Nanobody mutations against a PucR family transcriptional regulator

The target was a PucR family transcriptional regulator from Actinomycetes, possibly a single domain of it: MTTVLSPLLEARGGPESLLGTLEAVFASQGNQTAAARRLGVSTRAVTYRLERIRRLTGFSPDDPTQRFTLETAVLGARLLDWPAHPLR

The starting nanobody, numbered sequentially rather than by an antibody scheme, was: QVQLQESGGGLVQPGGSLRLSCAASGSSISDYNMGWYRQDPGKGRELVALIFSSGAINYAGSVKGRFTISRDNAKNTVYLEMSSLKPEDTAVYYCNADKPLDPDSSYDFWGQGTQVTVSS

A model of the two together, with the target as the first chain:
């Protein structure tokens, strides 16, 4: 499990809205409007959450190399059912 | 309402050190996530270091090992110890206090910024 996503544990309401937003944006090939429809929220909410992720983690979903890092971390988190099953 | 005032910026040579301070007033910072961000001309603000109300810390990769963030809740102040400074660290450094309300909103306060210039 990469530590890239660990800062999301500090998000109010837990990390799931931010993790889900990353997944939806990746599944939508970066299209934030499509991601918003997948999530059932406004496009503004998606934009805000992506900025929140950038501020908390230091990785921008808009930078190709940093996006790859985030994508890999999210896939790992879902395979390991993180954070419900954190590494001890 | 939180007011933030940064200090400690200046001109230093490459390899030098500076200590930035962010004094908060108006409210206790103990429930806030406190951070340092920096802004190059023509760019947005980028994360430098973040210390959460829980005590957890996150650094940008470019400063990890060189910068140390700390908070003193009794003095209502956050610090950034900067060492091994490089010309690329030249920026205006802003203190931020962030108290999330929910995933889509937060109370978010910024200081006025302090200039750090690393040049020979």
């Amino acid at each position: 499990m990469t530590t890239v996503l660990s800062p999301l544990l500090e998000a109010r309401g837990g990390p799931e809205s931010l993790l889900g937003t990353l997944e939806a944006v990746f599944a939508s090939q970066g299209n934030q409007t499509a991601a918003a429809r997948r999530l059932g929220v406004s496009t503004r909410a998606v934009t805000y959450r992506l900025e929140r992720i950038r501020r908390l983690t230091g990785f921008s979903p808009d930078d190709p190399t940093q996006r790859f890092t985030l994508e890999t971390a999210v896939l790992g988190a879902r395979l390991l059912d993180w954070p419900a099953h954190p590494l001890r | 309402q939180v007011q933030l005032q940064e200090s400690g910026g200046g001109l230093v040579q490459p390899g030098g050190s500076l200590r930035l301070s962010c004094a908060a007033s108006g409210s206790s910072i103990s429930d806030y996530n406190m951070g340092w961000y920096r802004q190059d001309p023509g760019k947005g603000r980028e994360l430098v270091a973040l210390i959460f109300s829980s005590g957890a810390i996150n650094y940008a990769g470019s400063v990890k090992g060189r910068f140390t963030i700390s908070r003193d809740n009794a003095k209502n102040t956050v610090y950034l110890e900067m060492s091994s400074l490089k010309p690329e660290d030249t920026a205006v450094y802003y203190c931020n206090a962030d108290k999330p309300l929910d995933p889509d909103s937060s109370y978010d306060f910024w200081g006025q910024g302090t200039q750090v210039t690393v040049s020979s």

All structures and binding effects described here were predicted, and none were measured.

The first mutant, N96→Q in the binder's CDR3, ranked lower than the starting nanobody. Neither could be placed reliably on the target, so no contacts explained the difference, and the starting sequence remained the template.

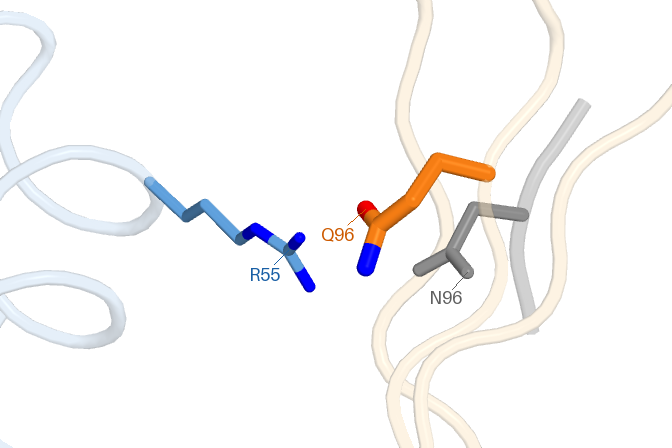
N96→Q near target R55, with the old side chain in gray, the new one in orange and target residues in blue. Throughout, dashed lines are the polar contacts of just the one model drawn; only those that persist from model to model count as bonds in the text.

Together, A56→P in CDR2 and D108→L in CDR3 were predicted to be beneficial. A credible complex emerged, with binder P56 grazing target E10 and binder L108 resting against target R55. Leucine may have suited the hydrocarbon stem of that arginine, though neither mutation was tested alone. Both were carried forward.

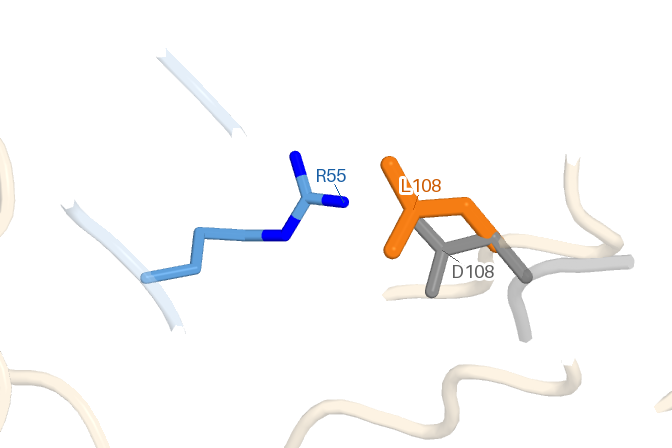
D108→L with target R55.

The CDR3 pair P100→N and D102→Y scored below the template and was dropped. Binder P100 had lain against target R52, which binder D102 brushed. The mutant had no dependable binding mode, leaving the responsible mutation unclear.

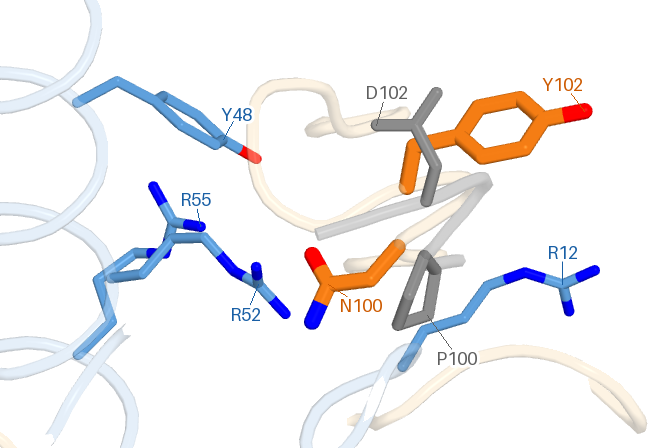
P100→N and D102→Y with target R12, Y48, R52 and R55.

P100→E alone was computed to be favorable. Where proline had only leaned on target R52, glutamate formed a salt bridge with it, hydrogen-bonded to the backbone of target R12, and contacted target R12 and L56. A long acidic side chain appeared well matched to this basic patch, and it entered the template.

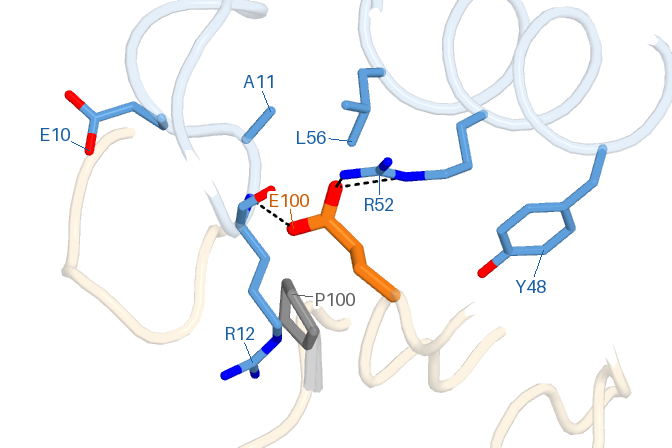
P100→E with target E10, A11, R12, Y48, R52 and L56.

E100→A was predicted to be deleterious. Alanine lost the salt bridge and hydrogen bond and hardly reached target R12 and R52. This suggested that glutamate's benefit came from its own side chain rather than just the removal of proline, and binder E100 stayed.

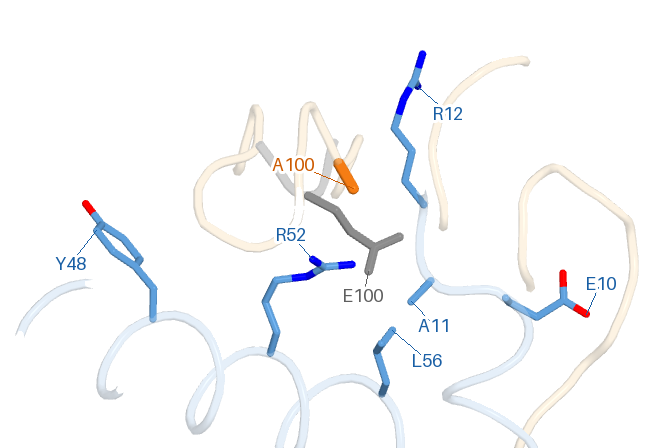
E100→A with target E10, A11, R12, Y48, R52 and L56.

The mutant combining P56→Y in CDR2 with S105→Y in CDR3 ranked higher and became the template. Binder P56 had met only target E10, whereas tyrosine covered target S6, P7 and E10 along a helix. Neither residue at binder position 105 made a persistent contact. Binder N58 gained a hydrogen bond to the backbone of target T57, while binder E100 lost some packing against target R52. The contacts pointed toward binder Y56, but its contribution was not isolated.

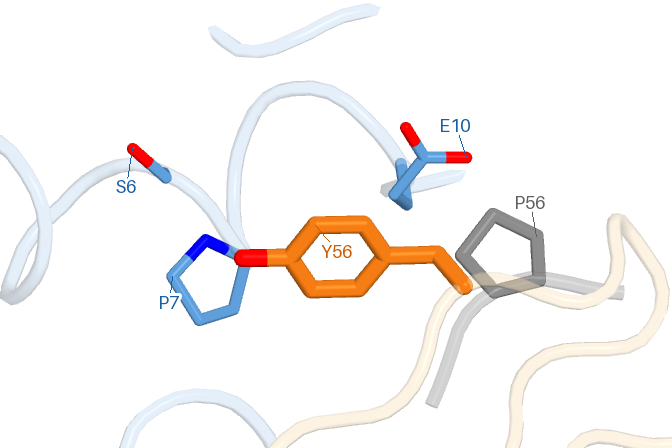
P56→Y with target S6, P7 and E10.

L108→W scored far below the template. Tryptophan kept leucine's contact with target R55 and added target Y48 and E51, while binder N96 gained a hydrogen bond to that same arginine. These extra contacts did not explain the result, although the bulky ring may have fitted poorly. Leucine was retained.

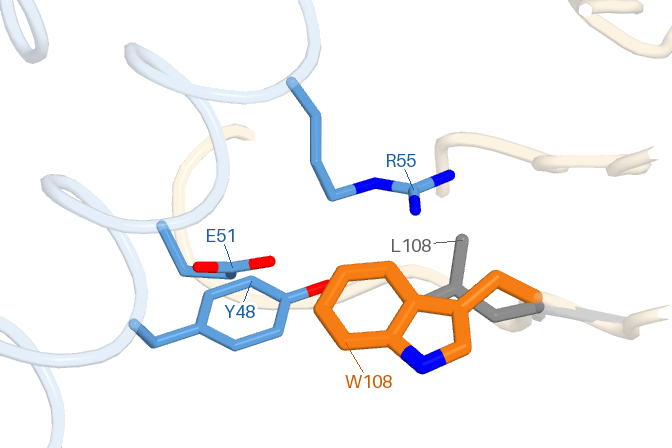
L108→W with target Y48, E51 and R55.

In CDR2, F52→A was computed to be strongly unfavorable. The binder's phenylalanine had nestled among target P7, E10 and L56, and with alanine the complex could no longer be modelled with confidence. The ring probably served as a hydrophobic anchor, and it stayed in the template.

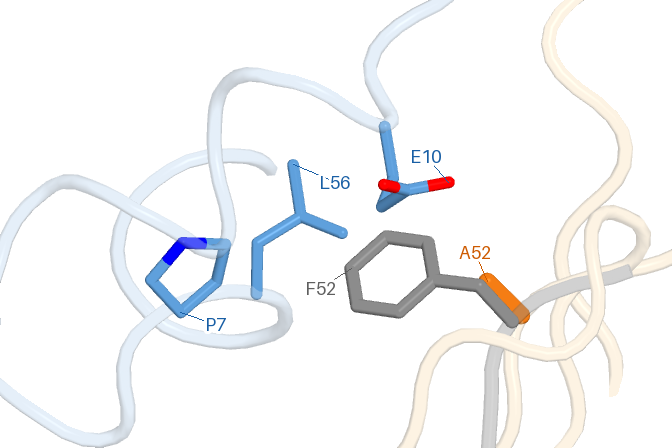
F52→A with target P7, E10 and L56.

Y56→I with D98→S ranked much lower and was discarded. It removed both the binder's ring over target S6, P7 and E10 and the salt bridge from binder D98, in CDR3, to target R55. The mutant's placement was uncertain, and either loss could have been responsible.

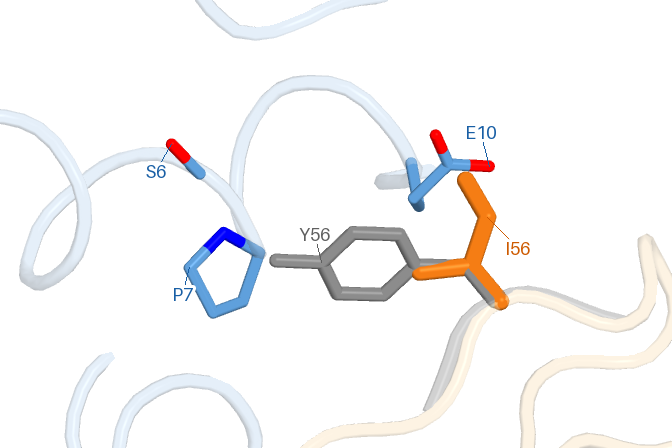
Y56→I, overlaid on the template's pose, with target S6, P7 and E10.

The adjacent CDR3 mutations P103→Q and D104→T were predicted to be beneficial. Binder P103 had only skimmed target S17, R49 and R52, whereas glutamine settled against target S17 and hydrogen-bonded through its backbone to target R52. Threonine traded aspartate's salt bridge with target R49 for a hydrogen bond and close contact with target A45 and R49. Binder E100 also reached target A11, and binder Y105 now met target Y48. The loop seemed to sit more snugly, and both mutations were kept without either earning separate credit.

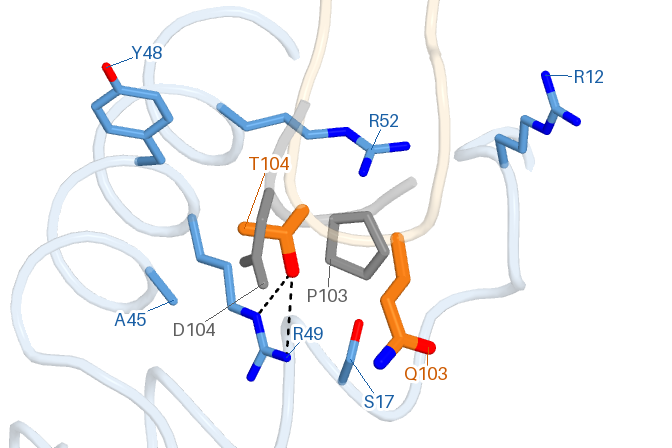
P103→Q and D104→T with target R12, S17, A45, Y48, R49 and R52.

The mutant carrying Y56→D and D98→N scored far below this template, which was left unchanged. No reliable complex was obtained. Binder D56 would have put a negative charge near target E10 in place of a ring, and binder N98 could not form a salt bridge with target R55. The two effects again could not be separated.

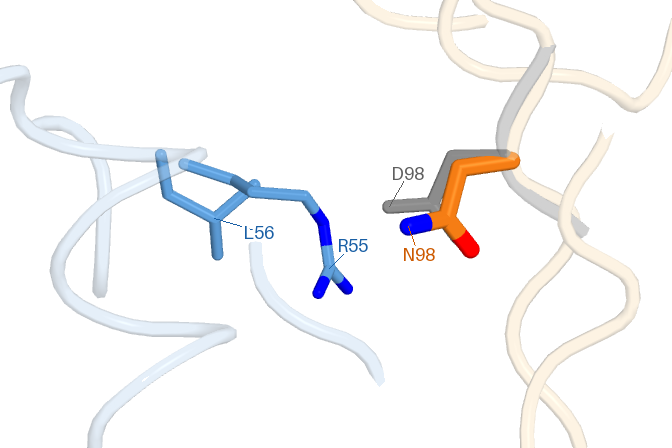
D98→N, overlaid on the template's pose, with target R55 and L56.

N58→G in CDR2 plus L108→E was computed to be highly unfavorable and was not kept. Binder N58 had touched target P7 and hydrogen-bonded to the backbone of target L56 and T57, which a glycine has no side chain to do. Glutamate replaced the binder's hydrophobic contact with target R55 with a potential charge partner, yet the mutant lacked a trustworthy pose. Either change may have mattered.

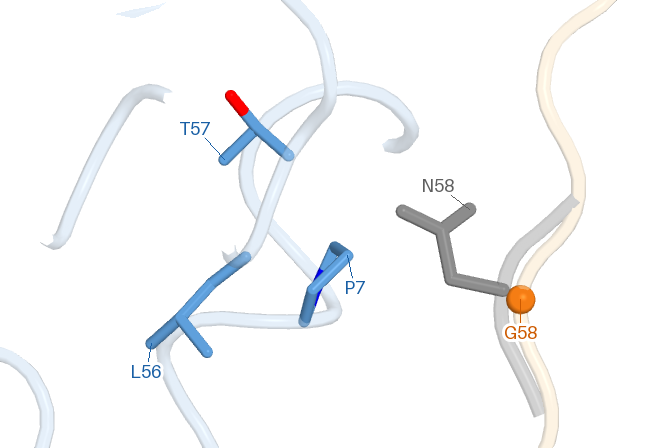
N58→G, overlaid on the template's pose, with target P7, L56 and T57.

L50→Y in CDR2 with T104→E ranked far lower. Tyrosine contacted target L56 as leucine had, and glutamate formed a salt bridge with target R49 but gave up threonine's contact with target A45. Binder Q103 gained target G13, while hydrogen bonds disappeared between binder N58 and the backbone of target T57, and between the backbone of binder D102 and target R52. One or both larger side chains may have nudged the loops out of place. The template stood.

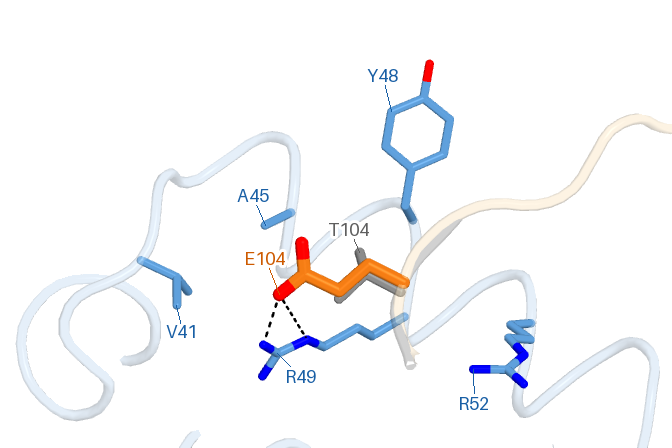
T104→E with target V41, A45, Y48, R49 and R52.

Q103→E was predicted to be neutral. Both binder residues lay against target S17 and bonded to target R52 through their backbone, so the added charge apparently offered little. Glutamine stayed.

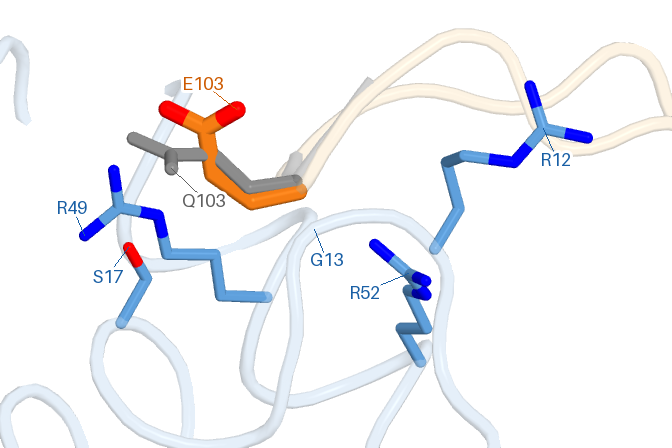
Q103→E with target R12, G13, S17, R49 and R52.

Y56→F scored about level with the template and was not adopted. Phenylalanine covered target S6, P7 and E10 just as tyrosine had, implying that the hydroxyl was dispensable.

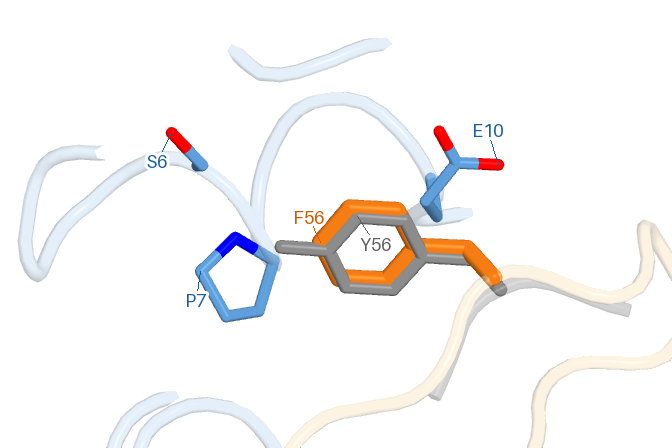
Y56→F with target S6, P7 and E10.

For Y105→W, the computed effect was also neutral. Tryptophan kept tyrosine's contact with target Y48 and extended to target R44 and A45. Its backbone hydrogen-bonded to target R52, as did binder S106. The position seemed to tolerate a larger ring without profiting from it, and tyrosine remained.

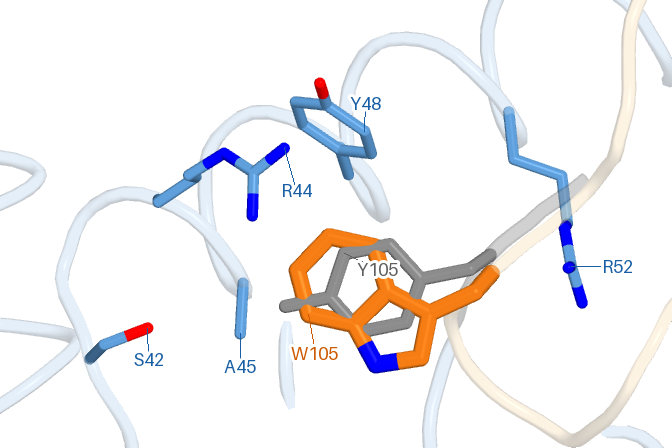
Y105→W with target S42, R44, A45, Y48 and R52.

Q103→P with Y105→V ranked lower and was dropped. Proline kept the backbone hydrogen bond to target R52 but contacted target G13 instead of S17. Valine lost tyrosine's contact with target Y48 and only brushed target R52. Binder S106 gained a hydrogen bond to target R55, but binder T104 lost both its contact with target A45 and its hydrogen bond to target R49. Either mutation could have loosened this stretch of CDR3.

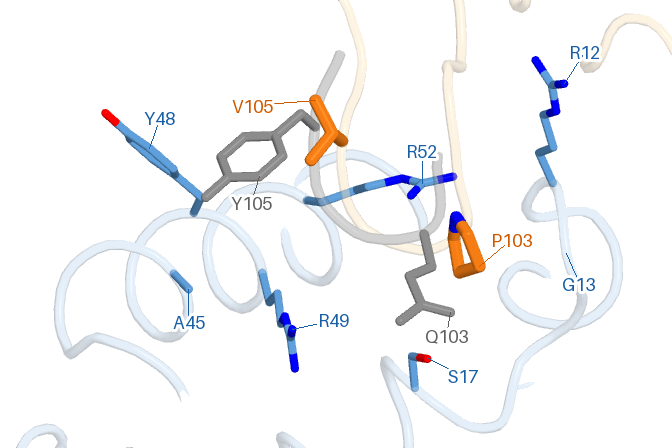
Q103→P and Y105→V with target R12, G13, S17, A45, Y48, R49 and R52.

The best design overall carried A56→Y, P100→E, P103→Q, D104→T, S105→Y and D108→L. It ranked far higher than the starting nanobody and had a confidently predicted interface. Its sequence was: QVQLQESGGGLVQPGGSLRLSCAASGSSISDYNMGWYRQDPGKGRELVALIFSSGYINYAGSVKGRFTISRDNAKNTVYLEMSSLKPEDTAVYYCNADKELDQTYSYLFWGQGTQVTVSS

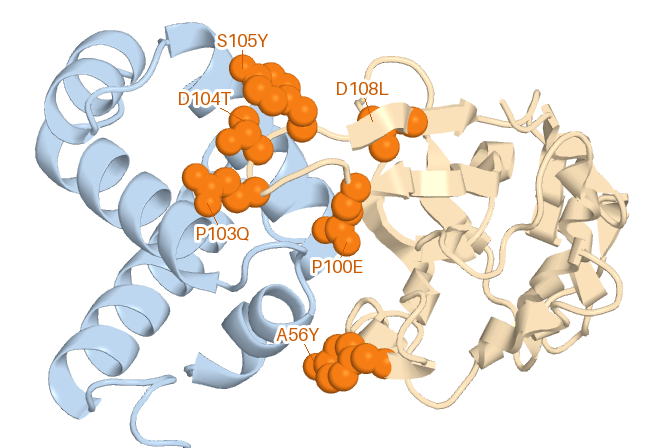
The final complex, with the target in pale blue, the binder in pale orange and side chains that differ from the start as orange spheres.

The predictions favored a binder that engaged two neighboring surfaces. On the first, formed by target S6, P7, E10 and L56, they favored CDR2 rings: phenylalanine at binder position 52, and tyrosine or phenylalanine at 56. In the model, binder L50 added hydrophobic contact, binder S54 hydrogen-bonded to target E10, and binder N58 bonded to the target backbone. The binder's framework residues Y37, R45 and L47 met target R55, R54 and G58, respectively, but were never varied.

On the second, arginine-rich surface, the predictions favored a mix of acidic and uncharged CDR3 side chains. Glutamate at binder position 100, paired with target R52, had the clearest support. The salt bridge from binder D98 to target R55 and the backbone hydrogen bonds from binder residues 100 to 103 looked worth preserving. The preferred binder residues beyond these were glutamine or glutamate at 103, threonine at 104 beside target A45 and R49, tyrosine or tryptophan at 105 against target Y48, and leucine at 108 against target R55.

The predictions disfavored alanine at binder positions 52 and 100 and tryptophan at 108. Changing binder positions 56 and 98 together fared poorly, as did the pairs that put glutamate at 104 or 108, though no single mutation could be blamed. Neither extra contacts nor an acid opposite every target arginine reliably improved predicted binding.